# Mutating a minibinder against an RNA pyrophosphohydrolase

The starting design is a helical minibinder of 87 residues, and its target is an RNA pyrophosphohydrolase from Alphaproteobacteria. Every structure and outcome here comes from computational prediction, with no binding measured.

Target sequence: MLHLIPRPLHRMALRWAHALRHRWRRFVRVRLAGVSVIVTDLEGRLLLVRHSYGPGGWALPGGGMGRGEDALDAARREVLEEVGCLLESVRTLESIEEVISGSPHTAWLVTGVTQDHPRPDKREVIEARFFPMHSLPEPLTPLTRKRVDVWRRFLG

Starting binder: SDDEDEEEFLELMELLMMMDPKYAAAAPSLKKATKKFMDNIKNGKFKSPKEAEAYLKKNYPKLYAFFKKYGVDMENFFSFIKRLSKQ

Predicted structure:
């Protein structure tokens, strides 16, 4: 004989579980969400960095978004903090949703232009350089390669 | 505020653990371990998200499994907690 739960209680428990999971997913997707920034110089070269942490390889500058901060503000802040560059013409190119370890991961891809020379902060970023789009360094992190490919398609 | 974001994360996490039979009995201890792990990140114990992830996997494997199951990206989490430590 199956153990029967009263239908009103069972429906209430399911609604609570759904609401909790929804609130959790919003938190993970919004509050923990990161930005990746396509920073170019006036010649169209791409800024890449090497972090003191992570899987190794060259990556786009970026980081987490703050409370009440949109992706453009986060991009400006992260690039300034990591490499000391002020961005102009900042705009969102797209958001990319990916599955990492069986769970969705949302990232915001933002573009901007700078006339500044990068100065790594030497704590989180140990190296920063502009590269011609046809001569990008190896290795790129897998996520960075995917996002750079998005940028390439955008350029045409 | 940043303090409210940390508290909200911990509260949501504990509730989610209590609803999962695999984690329910351990929810209070895992919350405490998470707080400790966050403090270690804030205090600079780890130089990278990869180092923090390895530490979590070695020292708190059940918490590591929870993070994987419920979609907590370690790079985003590390950056989030580091931001809370900046003044």
């Amino acid at each position: 004989m199956l153990h029967l739960i009263p239908r009103p209680l069972h429906r209430m428990a399911l609604r609570w579980a759904h609401a909790l999971r929804h609130r959790w997913r919003r938190f993970v997707r919004v509050r923990l969400a990161g930005v990746s920034v396509i920073v170019t110089d006036l010649e169209g070269r791409l800024l890449l960095v090497r972090h003191s942490y992570g899987p190794g390889g060259w990556a786009l500058p970026g980081g987490g978004m703050g409370r009440g901060e949109d992706a453009l503000d986060a991009a400006r802040r992260e690039v300034l903090e990591e490499v000391g560059c002020l961005l102009e013409s900042v705009r969102t190119l797209e958001s990319i949703e990916e599955v990492i370890s069986g769970s969705p991961h949302t990232a915001w891809l933002v573009t901007g232009v700078t006339q500044d020379h990068p100065r790594p902060d030497k704590r989180e970023v140990i190296e920063a350089r502009f590269f011609p789009m046809h001569s990008l360094p190896e290795p790129l992190t897998p996520l960075t390669r995917k996002r750079v490919d998005v940028w390439r398609r955008f350029l045409g | 505020s940043d303090d409210e974001d940390e508290e909200e994360f911990l509260e949501l996490m504990e509730l989610l653990m209590m609803m999962d039979p695999k984690y329910a009995a351990a929810a209070p201890s895992l919350k405490k371990a998470t707080k400790k792990f966050m403090d270690n990140i804030k205090n600079g114990k780890f130089k990278s998200p990869k180092e923090a992830e390895a530490y979590l996997k070695k020292n708190y494997p059940k918490l590591y499994a929870f993070f994987k199951k419920y979609g907590v990206d370690m790079e985003n989490f590390f950056s989030f907690i580091k931001r809370l430590s900046k003044q």

The binder's first helix lies along a target helix. Its Phe9, Leu12, Met13, Leu15, Leu16 and Met19 cover a greasy face formed by the target's Ala17, Leu20, Trp24 and Phe27, while its Asp5 and Glu8 pair with target arginines. The binder's Phe66, Tyr70 and Val72 also gather around Trp24, and its fifth helix reaches the target's Leu32 and His105.

Each new design mutates the best one so far, the incumbent, and is compared with it. All mutations are in the binder.

1. What do E8L, K47Y and S79V do together? Glu8 forms salt bridges with the target's Arg23 and Arg31 and rests on Phe27, while Lys47 and Ser79 only graze its Tyr53 and Gly64, respectively. The result is a large predicted loss, with no reliable placement of the binder. Removing the charge at position 8 is a plausible cause, but this design cannot separate the mutations.

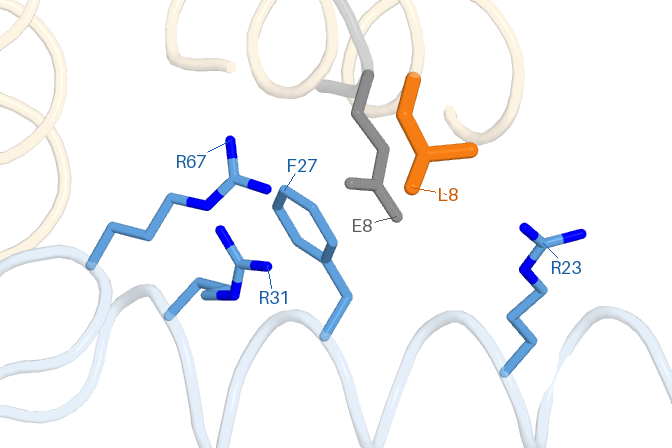
E8L beside the target's Arg23, Phe27, Arg31 and Arg67, with the old side chain gray, the new one orange and target residues blue. Each close-up shows one of several predicted models, with close polar atoms joined by dashes; a bond that most other predictions lack is treated as absent in the text.

2. How does L15M fare? Leu15, in the first helix, lies against the target's Leu20. The mutation is predicted to be tolerated, with essentially no change, and the starting design remains the incumbent. Methionine makes the same contact, suggesting that either nonpolar side chain can cover this spot.

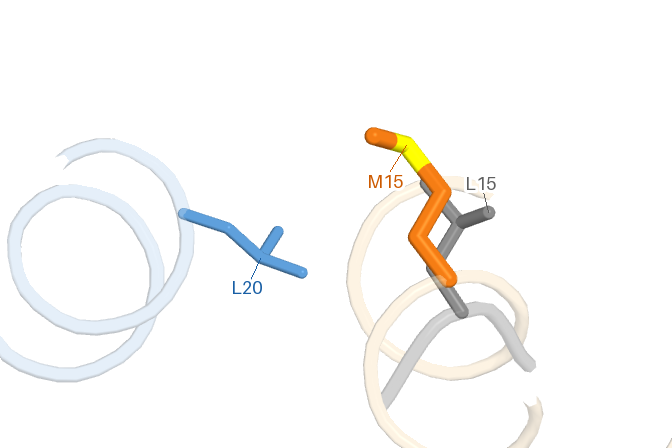
L15M next to the target's Leu20.

3. What happens with E8I alone? It replaces the glutamate that pairs with the target's Arg23 and Arg31. Predicted affinity decreases sharply, and the binder finds no convincing position. Isoleucine could in principle pack on Phe27, but it cannot balance the arginines, and its branched side chain is less comfortable in a helix.

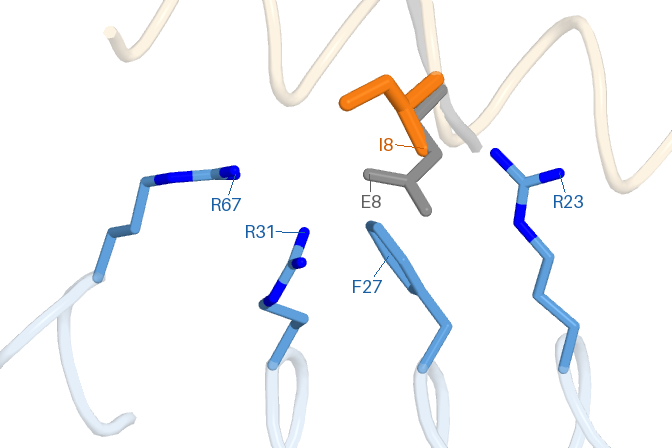
E8I on the earlier design's pose, near the target's Arg23, Phe27 and Arg31.

4. What about E8M, K47A and R83K? Besides Glu8 with its salt bridges and Lys47 at the edge of the target's Tyr53, this changes Arg83, which hydrogen bonds to the backbone of the target's Met65. The design is a far poorer predicted binder, and its placement is uncertain. Losing the glutamate could be enough, given E8I, so little can be concluded about the other mutations.

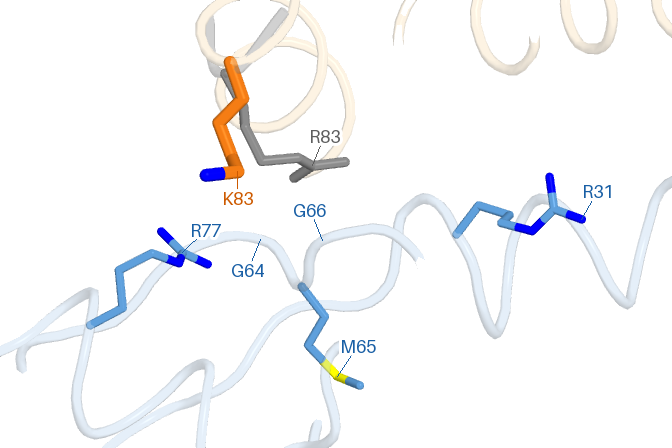
R83K on the earlier design's pose, near the target's Gly64, Met65, Gly66 and Arg77.

5. How do D5Y, L12M and K47A combine? Asp5 pairs with the target's Arg31 and Arg67, Leu12 nestles against Arg23, Trp24 and Phe27, and Lys47 just brushes Tyr53. Together they are predicted to be severely damaging, leaving no dependable model of the complex. Another acid has gone from an arginine-rich area, though altered packing at position 12 or the loss of Lys47 could also contribute.

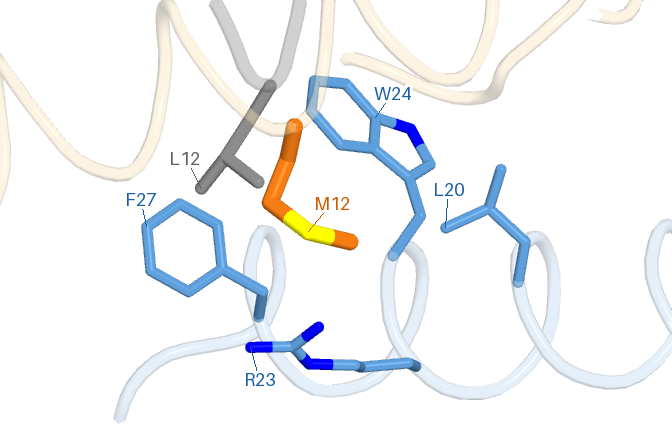
L12M among the target's Leu20, Arg23, Trp24 and Phe27.

6. What does N76R do in the fifth helix? Asn76 touches the target's Leu32 and hydrogen bonds to its backbone and to His105. The design is predicted to bind more tightly and becomes the incumbent. Arg76 hydrogen bonds to the backbones of Leu32 and Thr106 and packs against Leu32, Ala33, Gly34, Ile100 and His105. The binder's Tyr70 also gains contact with the target's Arg21. Arginine's long stem and polar tip probably fill this site more fully, outweighing any repulsion from the target's nearby Arg147.

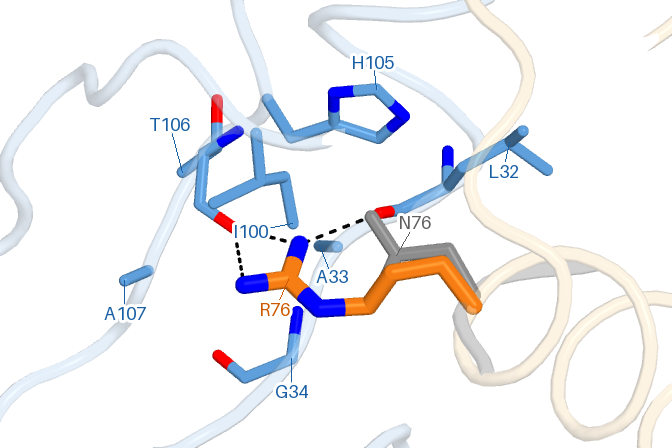
N76R with the old binder laid onto the new pose, near the target's Leu32, Ala33, Gly34, Ile100, His105 and Thr106.

7. What is the effect of F9E? Phe9 sits against the rings of the target's Trp24 and Phe27. A large predicted loss follows, with no trustworthy binding arrangement. The target carries many arginines, but this particular spot is aromatic, and glutamate likely gives up the ring packing while putting a charge where water is scarce.

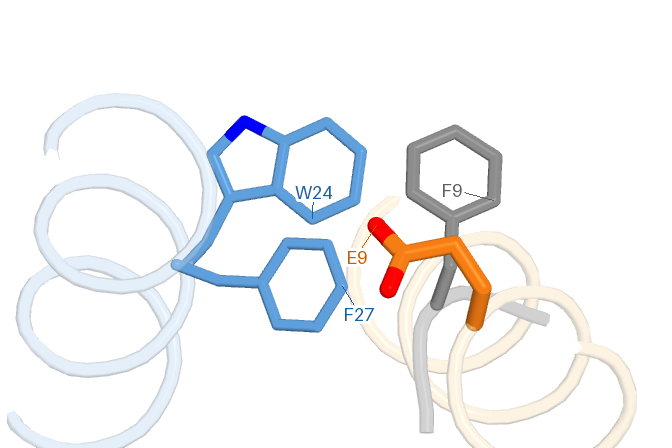
F9E on the earlier design's pose, beside the target's Trp24 and Phe27.

8. How does F80I turn out? Phe80, in the fifth helix, leans on the target's Phe27 and Leu32. The design is predicted to bind much more weakly and has no well-defined pose. Isoleucine is hydrophobic too, so the site seems to need the reach or flat face of an aromatic ring.

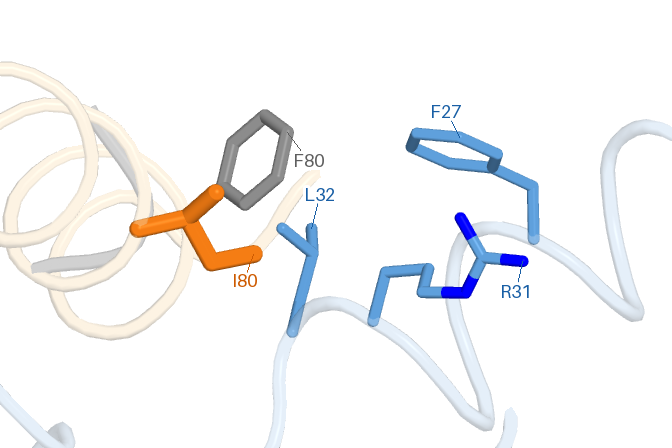
F80I on the earlier design's pose, near the target's Phe27, Arg31 and Leu32.

9. What follows from R76L? Arg76 bonds to the target backbone at Leu32 and Thr106 and packs on their surroundings, close to the like-charged Arg147. Predicted affinity decreases steeply, and the binder cannot be placed with confidence. Leucine removes any charge repulsion, but it lacks the side-chain hydrogen bonds that both asparagine and arginine offer, which appear to matter more.

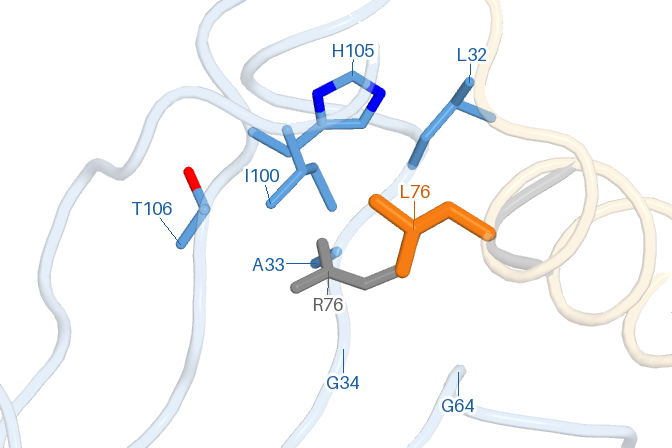
R76L on the earlier design's pose, near the target's Leu32, Ile100, His105 and Thr106.

10. What does F66N do in the fourth helix? Phe66 packs against the target's Trp24. The mutation is predicted to be very damaging, and no clear pose emerges. A small polar side chain probably leaves a gap in the nonpolar shell around the tryptophan, and may loosen the binder's own core as well.

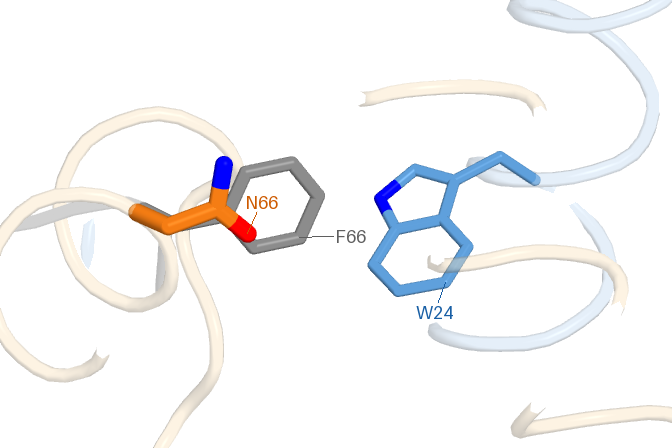
F66N on the earlier design's pose, beside the target's Trp24.

11. What about F66Y, Y70H and E75K together? Phe66 touches the target's Trp24, Tyr70 touches Arg21 and Trp24 and has a backbone hydrogen bond to the latter, and Glu75 has no consistent target contact. This is a much poorer predicted binder, without a settled position. Making the surroundings of Trp24 more polar may be responsible, but the charge reversal cannot be ruled out.

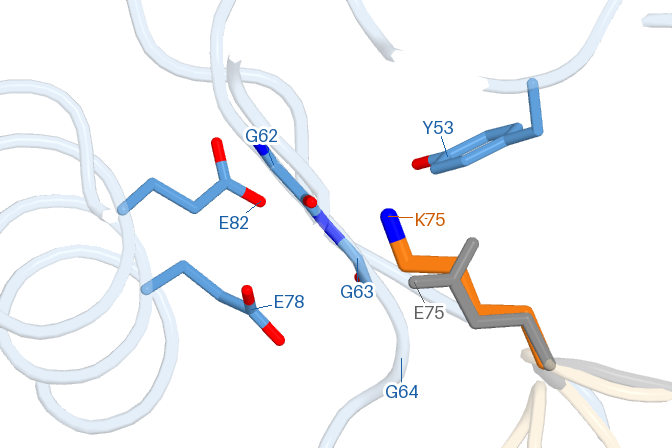
E75K on the earlier design's pose, with the target's Tyr53, Gly62, Gly63, Gly64, Glu78 and Glu82.

12. How does L12E fare? Leu12 lies against the target's Arg23, Trp24 and Phe27. The predicted loss is large, and the docking becomes unreliable. Glutamate might in principle pair with Arg23, but the position also faces aromatic rings, so nonpolar packing seems to be its main job.

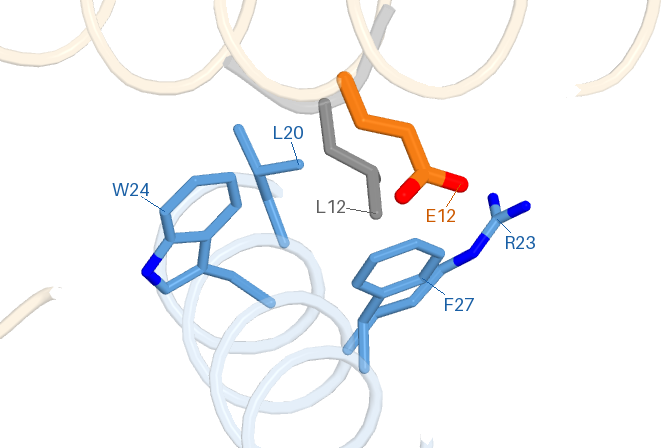
L12E on the earlier design's pose, among the target's Leu20, Arg23, Trp24 and Phe27.

13. What happens with R76A? Arg76 spans the target's Leu32 loop and the neighboring strands, hydrogen bonding to Leu32 and Thr106. The design is predicted to bind far more weakly. Ala76 touches only Leu32, and the binder's Asp73 loses contact with His105, although its Arg83 picks up the target's Gly64. Along with R76L, this suggests that the site rewards both reach and hydrogen bonding.

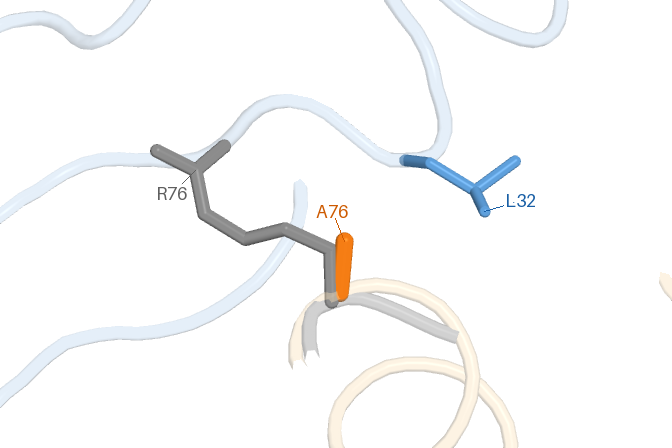
R76A with the old binder laid onto the new pose, next to the target's Leu32.

14. What does E8F do? Glu8 touches the target's Phe27 as well as pairing with Arg23 and Arg31. Predicted affinity decreases greatly, and the pose is left in doubt. A ring could conceivably stack with any of these neighbors, yet every nonpolar replacement tried here has come with a large predicted loss, which points to the negative charge as the useful feature.

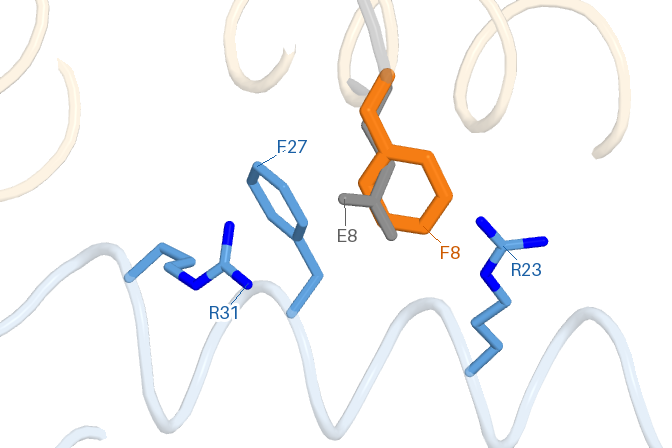
E8F on the earlier design's pose, near the target's Arg23, Phe27 and Arg31.

15. How does R83Q turn out? In the incumbent, Arg83 sits in the binder's tail and rests on the target's Gly66. The mutation brings a predicted gain and joins N76R in the new incumbent. Gln83 keeps the Gly66 contact, and the binder's Arg76 gains a salt bridge with the target's Glu98. Meanwhile the binder's Glu8, Met13 and Tyr70 lose their contacts with Arg31, Trp24 and Arg21, respectively. With such mixed changes the cause is uncertain, but shedding a positive charge near the target's Arg67 and Arg77 may help.

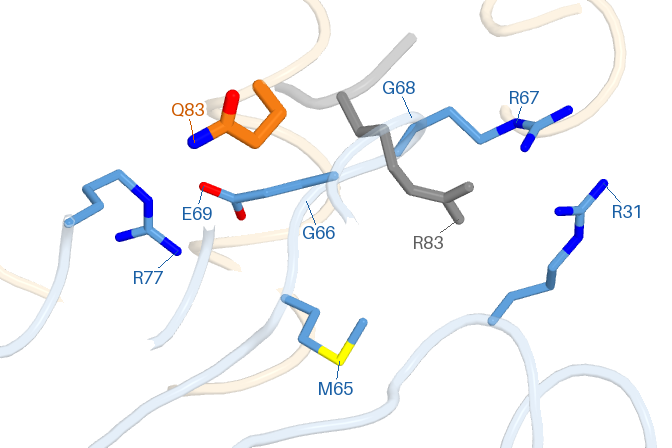
R83Q near the target's Met65, Gly66, Arg67 and Arg77.

16. What is the effect of L10F? Leu10 belongs to the first helix but makes no lasting contact with the target. The mutation is predicted to be strongly damaging. Phe10 has no steady target contact either, while the binder's Ser48 and Pro49 now touch the target's Tyr53. These contacts do not explain the loss, though the larger ring may disturb how the binder's helices pack together.

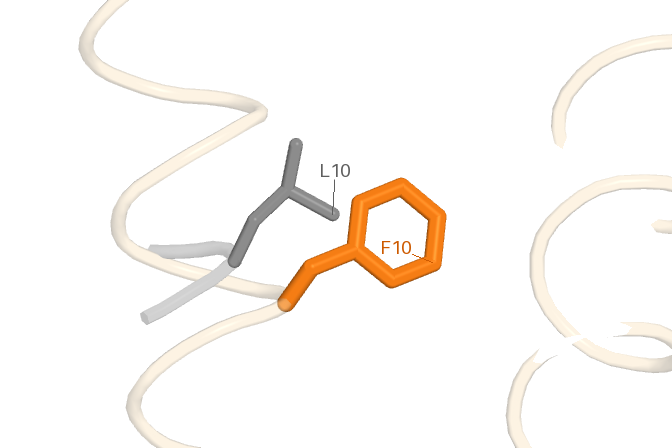
L10F, with no target residue close enough to be drawn.

17. What about K47I? Lys47, in a binder loop, now lightly brushes the target's Arg123 and Glu124. The design is a poorer predicted binder and is set aside. Ile47 packs against Arg123, so a firmer contact is no guarantee of a gain. Lysine may simply suit this polar edge better, particularly with Glu124 nearby.

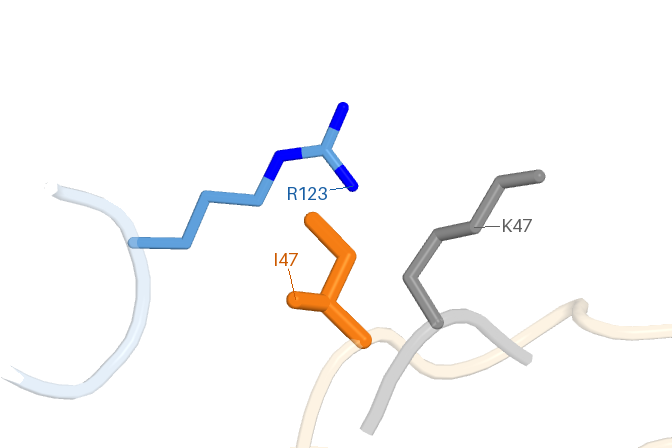
K47I next to the target's Arg123.

18. What do G71Q, F80W and L84E do together? Gly71, in a loop, skims the target's Val28, Ile100, Ser101, Ser103 and His105. Phe80 packs on Phe27 and Leu32, and Leu84 on Arg67. The combination is predicted to be advantageous and becomes the incumbent. Gln71 hydrogen bonds to the target's Arg25 and the backbone of Gly102, and its own backbone bonds to Ser103. Trp80 keeps the old packing, adds contact with Arg67 and bonds to it through the backbone. Glu84 forms a salt bridge with Arg67, as does the binder's Glu6 in place of Asp5. The binder's Glu8 regains Arg31, while its Gln83 leaves Gly66. Each new side chain plausibly suits its site, but none can be credited alone.

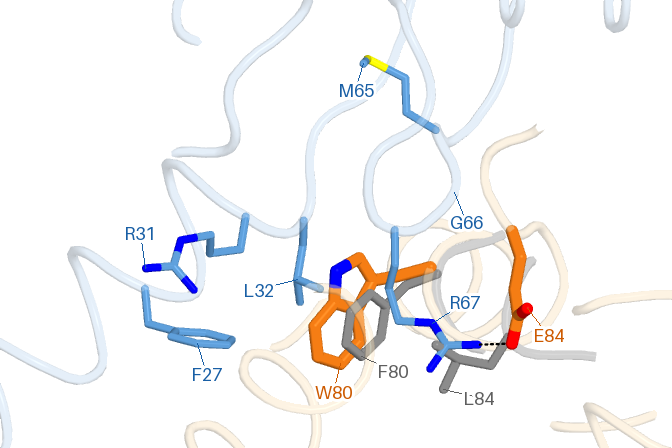
F80W and L84E near the target's Phe27, Arg31, Leu32, Met65, Gly66 and Arg67.

The best design overall carries G71Q, N76R, F80W, R83Q and L84E. It is a far better predicted binder than the starting design, and its interface is modelled with confidence.

Final binder: SDDEDEEEFLELMELLMMMDPKYAAAAPSLKKATKKFMDNIKNGKFKSPKEAEAYLKKNYPKLYAFFKKYQVDMERFFSWIKQESKQ

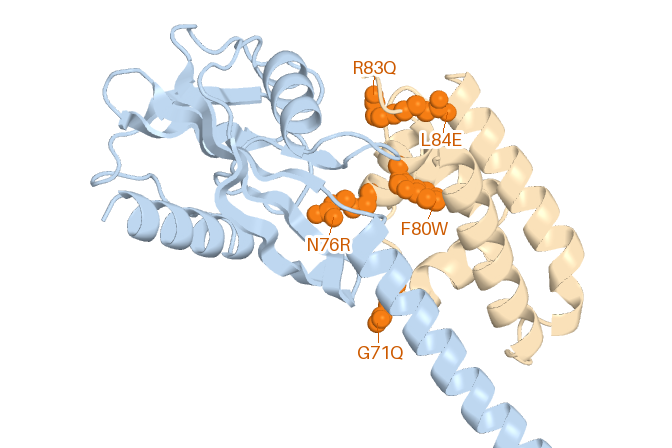
The final complex, with the target pale blue, the binder pale orange and the side chains that differ from the start as orange spheres.

So what does this target want? The predictions favor nonpolar cover for the helix face bearing its Leu20, Trp24 and Phe27. On the binder, that means phenylalanine at positions 9 and 66, leucine at 12, leucine or methionine at 15, and an aromatic ring at 80 reaching toward the target's Leu32.

Around that patch, they favor acids facing the target's arginines. The evidence is clearest for the binder's Glu8, while Asp5, Glu6 and Glu84 make similar salt bridges but were not tested singly. Position 76 does best with arginine, long enough to bond to the target backbone and reach Glu98. Neutral glutamine is preferred to arginine at 83, and glutamine at 71 adds hydrogen bonds as part of a favorable combination.

The predictions argue against acids at binder positions 9 and 12, smaller non-aromatic residues at 66 and 80, and nonpolar residues at 8 and 76. They also favor keeping Leu10 over phenylalanine and Lys47 over isoleucine, even though both positions have little or no contact with the target.